# Side-chain swaps in a minibinder against pyrroline-5-carboxylate reductase

The target was pyrroline-5-carboxylate reductase.

Target sequence: MPNTAIAIQQSMTCISHQQAAGNDVEFVKELFAKLGKVVTIDEKLMDASTILGACGTAYALRYIRASIQGGIEIGFDAATASLIAAQTAKGAAELLLVKGSHPEQEIDKVTTPKGCTIAGLNEMEHQGFSSSLIRGIVASYKKIAKD

Starting binder sequence: SGVERRVAWYQRQIRNLRRRKRFILIIKGDAQEELAEVQAALAAEESARERLELRQDIQMLRTFIEINEKMIAGDEMLIAGLQAYIREIRRNH

Co-folded model of the target and the binder:
């Protein structure tokens, strides 16, 4: 299926540009872009970029798995819950990539006062959703720093 | 010399890719070990709800392993491309 090749090309690849000639940076950016999005970063951040980009896939998959489980809990079969959860996460990510907007701005657009969305978001924050992810990223980074 | 500085910069990019590849190999290996553990747990589990959760974990781990394998292959391709370009830089000097 051609979809597998497209998914690879959407992954993030990072380069260091310190002490580079300008045309060499552009050559490497074009080469790397064949595999996905490219950013230039300080070389000191290469390990951190590996955590956010490579380990980040697992964090995103854990979120989607929890969404599937929640969908089943509220009445969907597993196949339907899987499709909805994956498409929703894809849509949210594409929205940010296309618009370049901050996630809180997009959340505000779909959140009504006293509505079901804000009720769920508040419960997730009460349970430490954001903190658990942040601490997970830091834990993975500390493990790579020991290597 | 200017050629030597250019080559050194490309060699540093290769070293960064090799470090990234090495780390992704470790991540993949850990995931393969967990996959085997979850598969064994599924074989022993009788609860329909727990079996469903274990099957979801297996699917997640398989997908993750495949993504990491493709990242490794991509890094190998980029390394080879950079090495070929270093040879071209040296040939034209």
């Amino acid at each position: 299926m051609p979809n597998t090749a497209i998914a690879i090309q959407q992954s993030m690849t990072c380069i260091s540009h310190q002490q580079a000639a300008g045309n060499d940076v552009e050559f490497v950016k074009e080469l790397f872009a064949k595999l996905g999005k490219v950013v230039t970063i300080d070389e000191k951040l290469m390990d951190a970029s590996t955590i956010l980009g490579a380990c980040g896939t697992a964090y995103a998959l854990r979120y989607i798995r929890a969404s599937i489980q929640g969908g089943i809990e509220i009445g969907f079969d597993a196949a339907t819950a899987s499709l909805i959860a994956a498409q929703t996460a894809k849509g949210a990510a594409e929205l940010l990539l296309v618009k370049g907007s901050h996630p809180e701005q997009e959340i505000d657009k779909v959140t009504t006062p006293k509505g079901c969305t804000i009720a769920g978001l508040n419960e997730m924050e009460h349970q430490g959703f954001s903190s658990s992810l942040i601490r997970g990223i830091v834990a993975s980074y500390k493990k790579i720093a020991k290597d | 010399s200017g050629v030597e500085r250019r080559v050194a910069w490309y060699q540093r990019q290769i070293r960064n890719l090799r470090r990234r590849k090495r780390f992704i190999l470790i991540i993949k290996g850990d995931a393969q070990e967990e996959l085997a553990e979850v598969q064994a747990a599924l074989a022993a589990e009788e609860s329909a709800r727990e079996r469903l959760e274990l099957r979801q974990d297996i699917q997640m781990l398989r997908t993750f392993i495949e993504i990491n394998e493709k990242m490794i292959a991509g890094d190998e391709m980029l390394i080879a491309g950079l090495q070929a370009y270093i040879r071209e830089i040296r040939r034209n000097h």

Binding was never measured; every structure and effect described here is a computed prediction.

## The middle of the interface

The first design, Q56S/M60Y, altered the binder's second helix, where Q56 grazed target I68, Q69 and I72, and M60 lay against target L61 and R62. The pair was predicted to be neutral, so the starting sequence stayed. Y60 kept the methionine's partners and added a hydrogen bond to target R62, while S56 hardly reached the surface. The ring probably just took over the methionine's job.

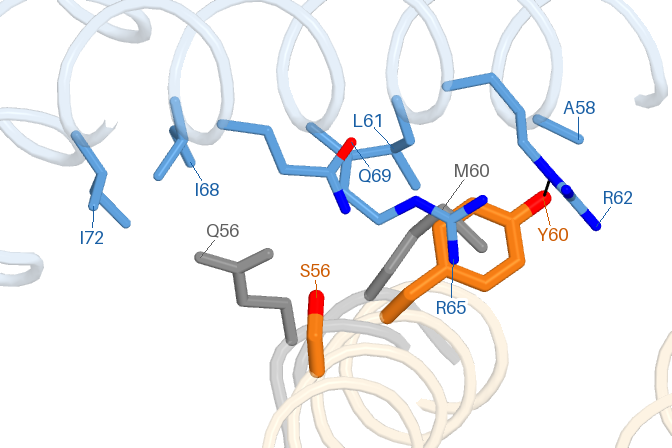
Q56S/M60Y near target L61, R62, R65 and Q69, with old side chains in gray, new ones in orange and target residues in blue. Here and below, any dashes link polar atoms that lie close in one sampled model; the text goes by what most predictions agree on, which may be fewer bonds.

One turn along, F64E put a carboxylate in place of a ring that rested on target T57, A58 and L61. The predicted effect was positive, and this became the best design so far. Of those partners E64 kept only A58, but binder F23, I27 and T63 settled onto target C55, A54 and L61, respectively. Removing the ring may have let both helices seat more closely.

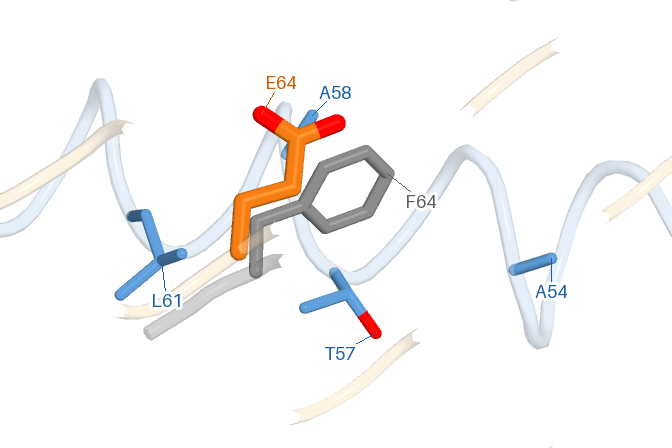
F64E beside target A54, T57, A58 and L61.

With E64 carried forward, I24Y enlarged a first-helix residue that touched target A54. This was computed to be unfavorable. Y24 still met the alanine and binder R20 gained target T50, but binder M71 lost its own contact with target A54. A large ring here may crowd a patch that the two helices share.

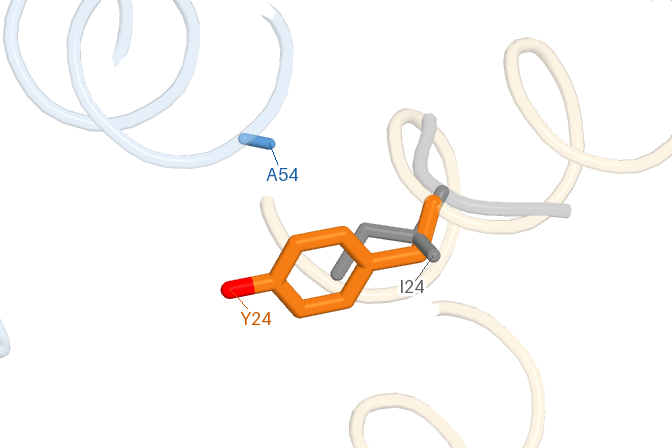
I24Y against target A54.

## The first helix and its surroundings

Y10H/R19Y changed two well-separated sites. Binder Y10 hydrogen-bonded to target D24 and lay against D24, F27 and V28, while binder R19 made a salt bridge with target D47 and a hydrogen bond to the backbone of target I144. The design was predicted to be deleterious. H10 held only the aspartate, and Y19 kept the backbone bond and leaned on the isoleucine but had no charge for the salt bridge. That lost ion pair is a plausible cause, though neither swap was made alone.

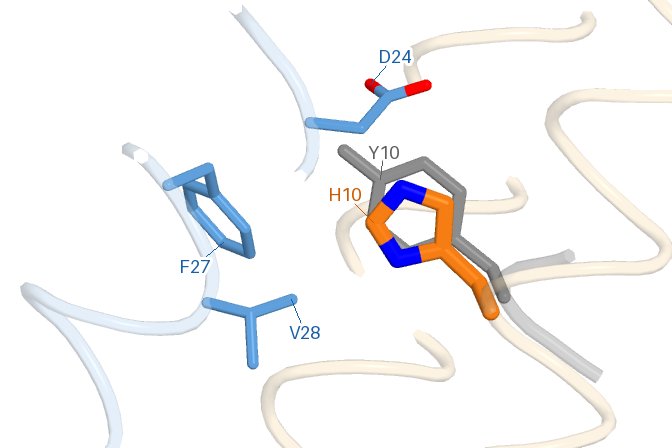
Y10H with target D24, F27 and V28.

In W9F/R20Y, the outgoing tryptophan covered target A20, D24, V25 and V28, and the arginine hydrogen-bonded to the backbone of target Q10. The predicted effect was negligible, and the pair was not kept. F9 covered the same patch and Y20 lay on target T50, while the binder lost a salt bridge to target K143 and a contact with target L35. The smaller ring seemed adequate at position 9, although opposing effects could have cancelled.

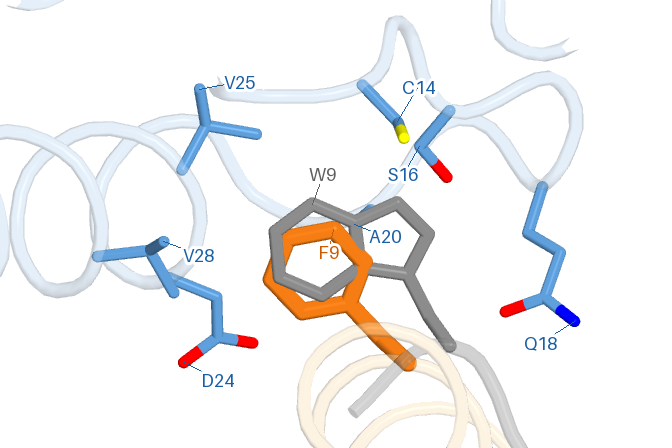
W9F over target A20, D24, V25 and V28.

On the neighboring helix, M60Q/M71F replaced M60, by then resting on target L61, R62 and R65, and M71, which touched target A54. The predicted effect was negative. Q60 merely brushed the old partners, and F71 only skimmed target I8, A54 and T57. A polar amide would be expected to cover a leucine and the arginine stems less well than methionine, but both positions had loosened together.

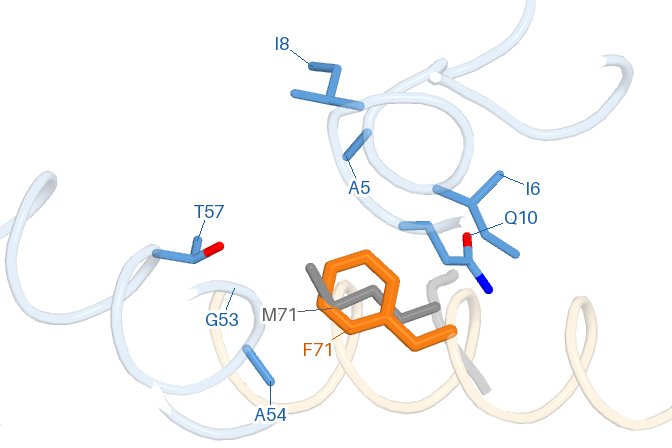
M71F near target I8, A54 and T57.

N16Q added a methylene to a binder side chain lying against target E43 and M46. It was computed to be neutral, and N16 stayed. Q16 hydrogen-bonded to the glutamate and remained against it but left the methionine, which looked like an even trade.

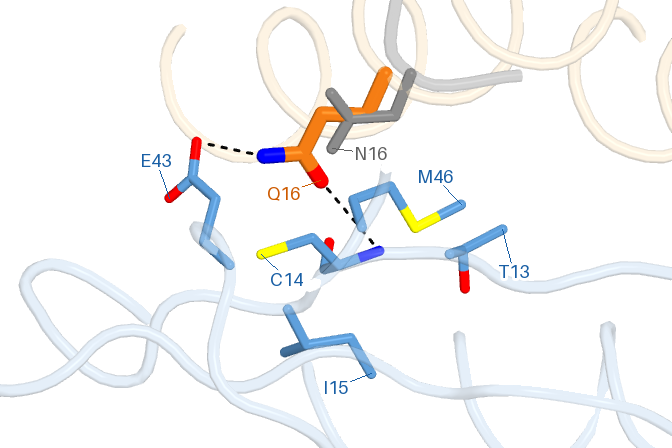
N16Q with target E43 and M46.

The next design, N16Q/R19V, repeated that swap and also replaced the arginine that bonded to target D47 and the I144 backbone. This combination was computed to be unfavorable. Q16 now lay on target M46, V19 scarcely reached target D47, and binder M60 and T63 lost target R62 and L61, respectively. Since N16Q alone had been neutral, R19V was the likely cause: valine has neither the length nor the charge to pair with the aspartate.

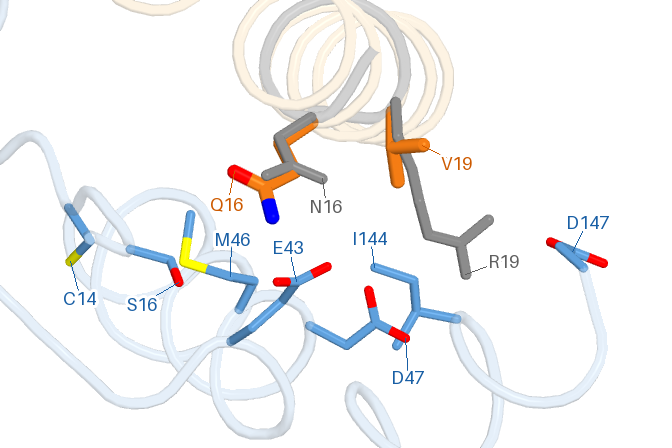
N16Q/R19V near target E43, M46, D47 and I144.

## Along the second helix

E34D/L78T shortened a first-helix glutamate that formed a salt bridge with target R62, and replaced a second-helix leucine nestled among target L31, F32 and L35. The swaps were predicted to be deleterious. D34 lost the salt bridge and T78 kept only target F32, while binder L17 and L82 each lost a contact in the same hydrophobic patch. New hydrogen bonds from binder W9 and Q13 to the backbone of target S16 apparently did not compensate. Either shortened side chain could have been responsible.

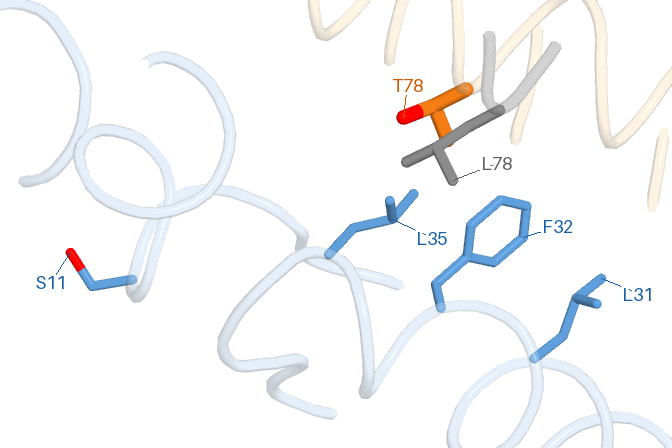
L78T facing target L31, F32 and L35.

M71I/Y85W exchanged the methionine on target A54 and the tyrosine on target F27. Its predicted effect was negative. W85 stayed on the phenylalanine, but I71 met target Q10 instead of A54, and binder I27 lost that alanine too. A β-branched residue may fit poorly at position 71, though a cost from the larger ring at 85 could not be excluded.

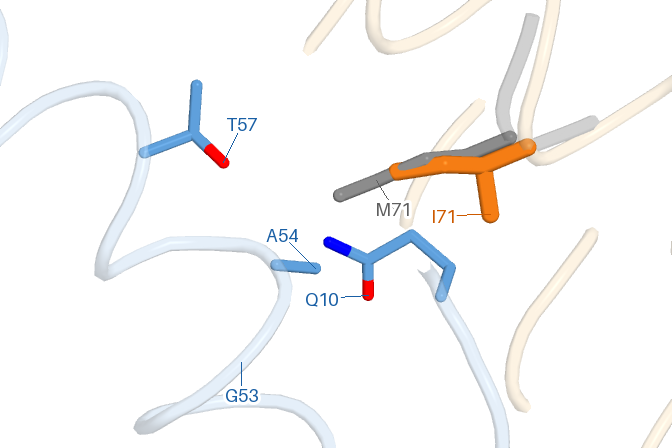
M71I near target Q10, A54 and T57.

Nearer the start of the helix came E53Y/D57S. Binder E53 had only a glancing contact with target Q69, whereas D57 lay against target R65 and formed a salt bridge with it. The design was predicted to be beneficial, and both swaps were carried forward. Y53 spread over target Q69 and I72 and hydrogen-bonded to target E73, S57 held the arginine through a hydrogen bond, and binder E64 gained target L61. The ring plausibly used surface that the glutamate had left bare, but the serine may have contributed too.

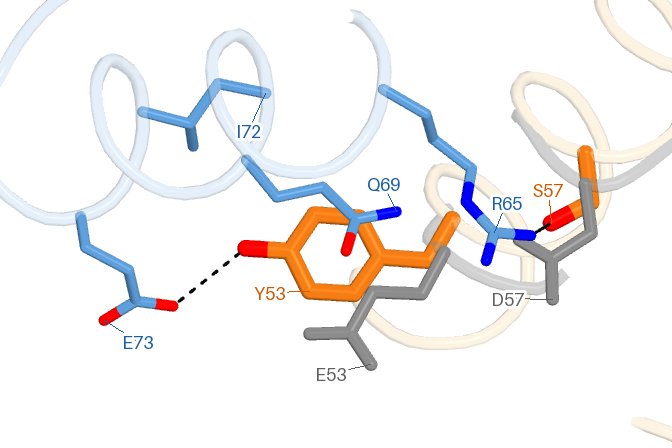
E53Y/D57S with target R65, Q69, I72 and E73.

Y53M then replaced just that tyrosine, with its contacts to target Q69, I72 and E73. The swap was computed to be unfavorable. M53 retained only the glutamine, although binder L52 picked up target I72 and binder I67 reached target I8. This argued that the tyrosine itself mattered, probably by combining a broad face with a hydroxyl for the target's glutamate.

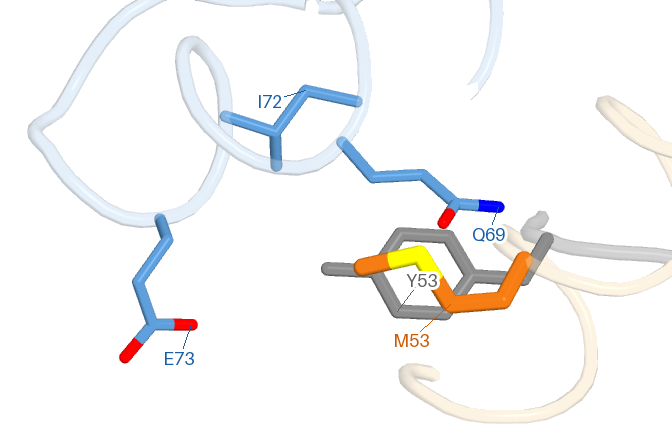
Y53M beside target Q69, I72 and E73.

Q56L/K70Q changed two loosely engaged binder residues: Q56 skirted target I68, Q69, I72 and A78, and K70 just reached target A7. The prediction was essentially unchanged, so neither swap was retained. L56 settled on target I68, Q70 on target T4 and binder L52 on target I72, while binder M77 came off target L35. These added contacts may have been too peripheral to matter.

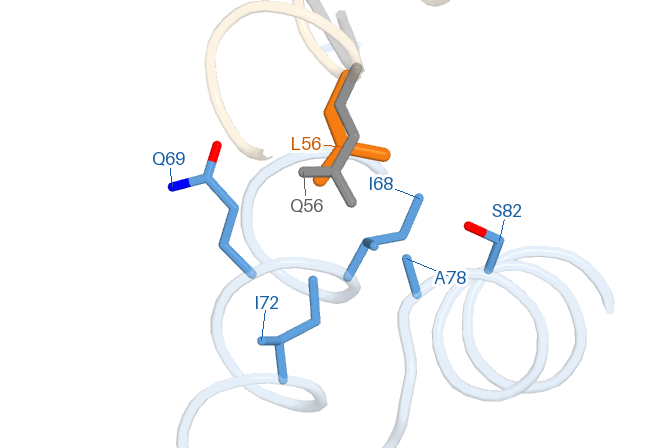
Q56L near target I68, Q69, I72 and A78.

## The target helix from D24 to L35 and the patch around A54

W9F/Y10L altered adjacent binder rings, the tryptophan over target A20, D24, V25 and V28, and the tyrosine that hydrogen-bonded to target D24 and touched F27 and V28. The pair was computed to be favorable and became the best design so far. F9 preserved the tryptophan's contacts, while L10 only grazed target V28. Binder R6 and Y85 now pressed against target D24, with Y85 supplying a hydrogen bond. Smaller side chains may have made room for these neighbors, though the gain could not be assigned to either swap.

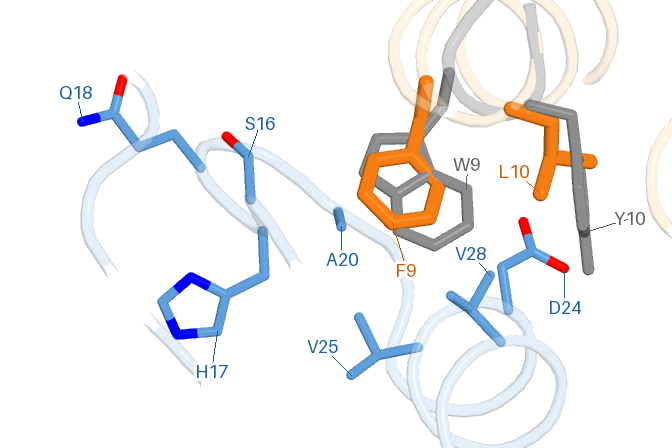
W9F/Y10L with target A20, D24, V25 and V28.

F23Y added a hydroxyl to the binder ring lying on target I144 and D147. It was predicted to be neutral, and F23 remained. Y23 kept the isoleucine and exchanged the aspartate for target T50 and I51, suggesting that either ring could find a comparable seat.

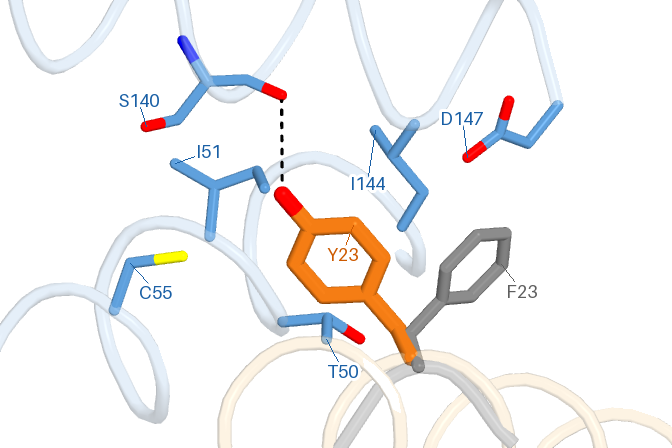
F23Y among target T50, I51, I144 and D147.

Y85S cut back the side chain that now lay on target D24 and F27 and hydrogen-bonded to the aspartate. Here the predicted effect was negative. S85 still touched target F27 but lost D24, and binder Q13 gained target V28. Serine has a hydroxyl too, but presumably could not deliver it across the distance spanned by a tyrosine.

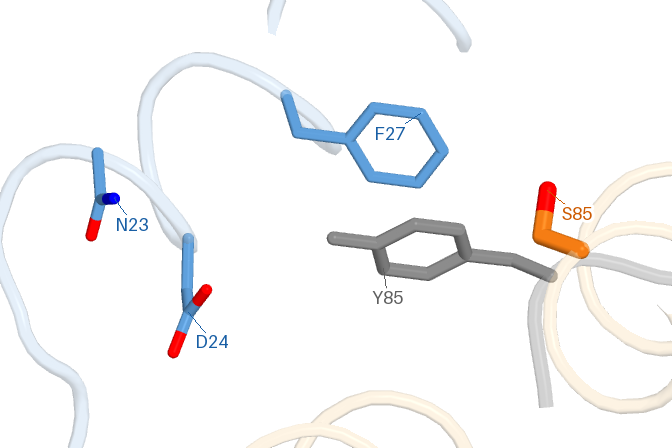
Y85S near target N23, D24 and F27.

In N16E/L78M, the outgoing asparagine hydrogen-bonded to target E43 and touched M46, and the leucine sat on target L31, F32 and L35. The combination was predicted to be deleterious. E16 stayed on the methionine but brought a negative charge close to target E43, and M78 lost target L31. Charge repulsion and a poorer hydrophobic fit were both reasonable explanations, and this design did not separate them.

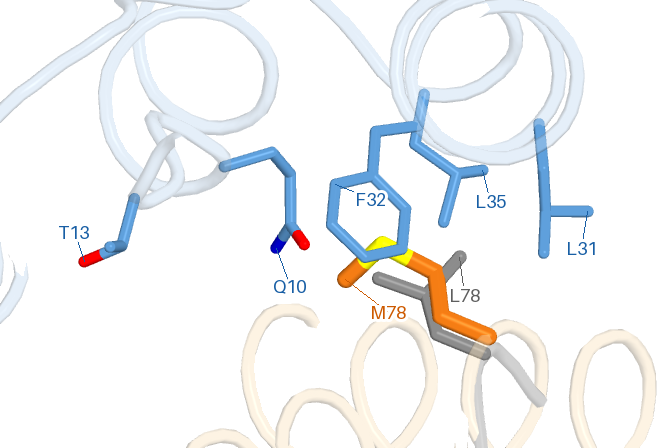
L78M facing target L31, F32 and L35.

M71F was next made alone, replacing the methionine on target A54. The computed effect was neutral, leaving M71 in place. F71 kept the alanine and added target Q9, so the site appeared able to take a ring. This pointed to M60Q as the likelier liability in the earlier M60Q/M71F, although the binder had changed in between.

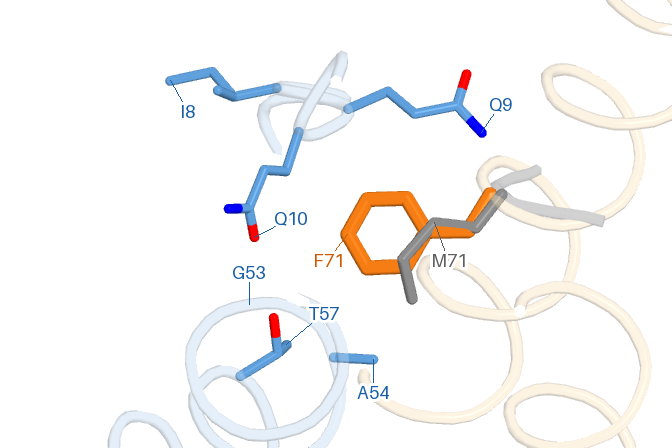
M71F with target Q9, A54 and T57.

F9W/I24W enlarged the phenylalanine over target A20, D24, V25 and V28 and the isoleucine on target A54. The design was computed to be unfavorable. Both tryptophans kept those partners, W9 hydrogen-bonded to the backbone of target S16, and binder F23 gained target T50. However, binder R12 lost its salt bridge and packing with target E43, and binder T63 left target L61. Together with I24Y, this suggested that bulk at position 24 disturbs how the helices sit, though W9 may have shared the cost.

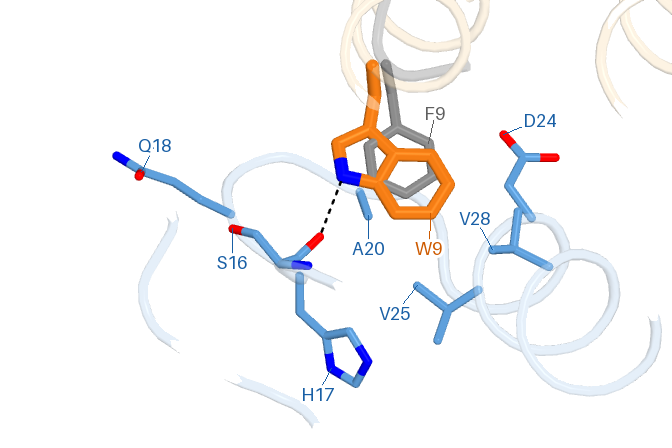
F9W near target S16, A20, D24, V25 and V28.

## The interface as a whole

The best design overall was W9F/Y10L/E53Y/D57S/F64E, and its predicted effect relative to the starting sequence was large and positive. Its interface was modelled with confidence.

Final binder sequence: SGVERRVAFLQRQIRNLRRRKRFILIIKGDAQEELAEVQAALAAEESARERLYLRQSIQMLRTEIEINEKMIAGDEMLIAGLQAYIREIRRNH

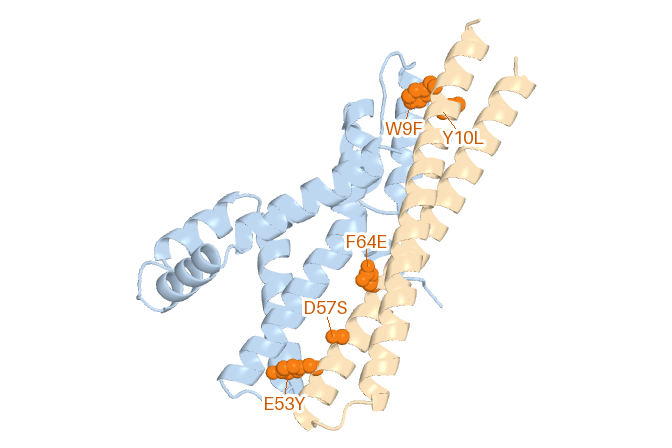
The whole final complex, with the target in pale blue, the binder in pale orange and the side chains that differ from the start as orange spheres.

On the binder's first helix, the predictions favor phenylalanine at 9 over target A20, V25 and V28, paired with the modestly sized leucine at 10. The target's acids were met by arginines, with binder R6 on D24, R12 and R15 on E43, and R19 on D47; of these only R19 was varied, and both designs lacking it fared worse. A neutral amide suited position 16 beside target E43, either phenylalanine or tyrosine suited 23, and a compact isoleucine suited 24 on target A54.

On the second helix, they favor tyrosines that both pack and reach an acid, at 53 for target E73 and at 85 for target D24. They also favor serine at 57 in company with Y53, methionine or tyrosine at 60 over target L61 and R62, and glutamate rather than phenylalanine at 64, where it formed a salt bridge with target R62 in the final model. Position 71 accepted methionine or phenylalanine, and leucine at 78 gave the fullest coverage of target L31, F32 and L35.

The predictions argue most directly against a large aromatic at binder position 24 and against giving up R19, Y53 or Y85. Less certainly, since the evidence came from paired swaps, they disfavor an acid at 16, a shorter acid at 34, glutamine at 60, isoleucine at 71, and threonine or methionine at 78.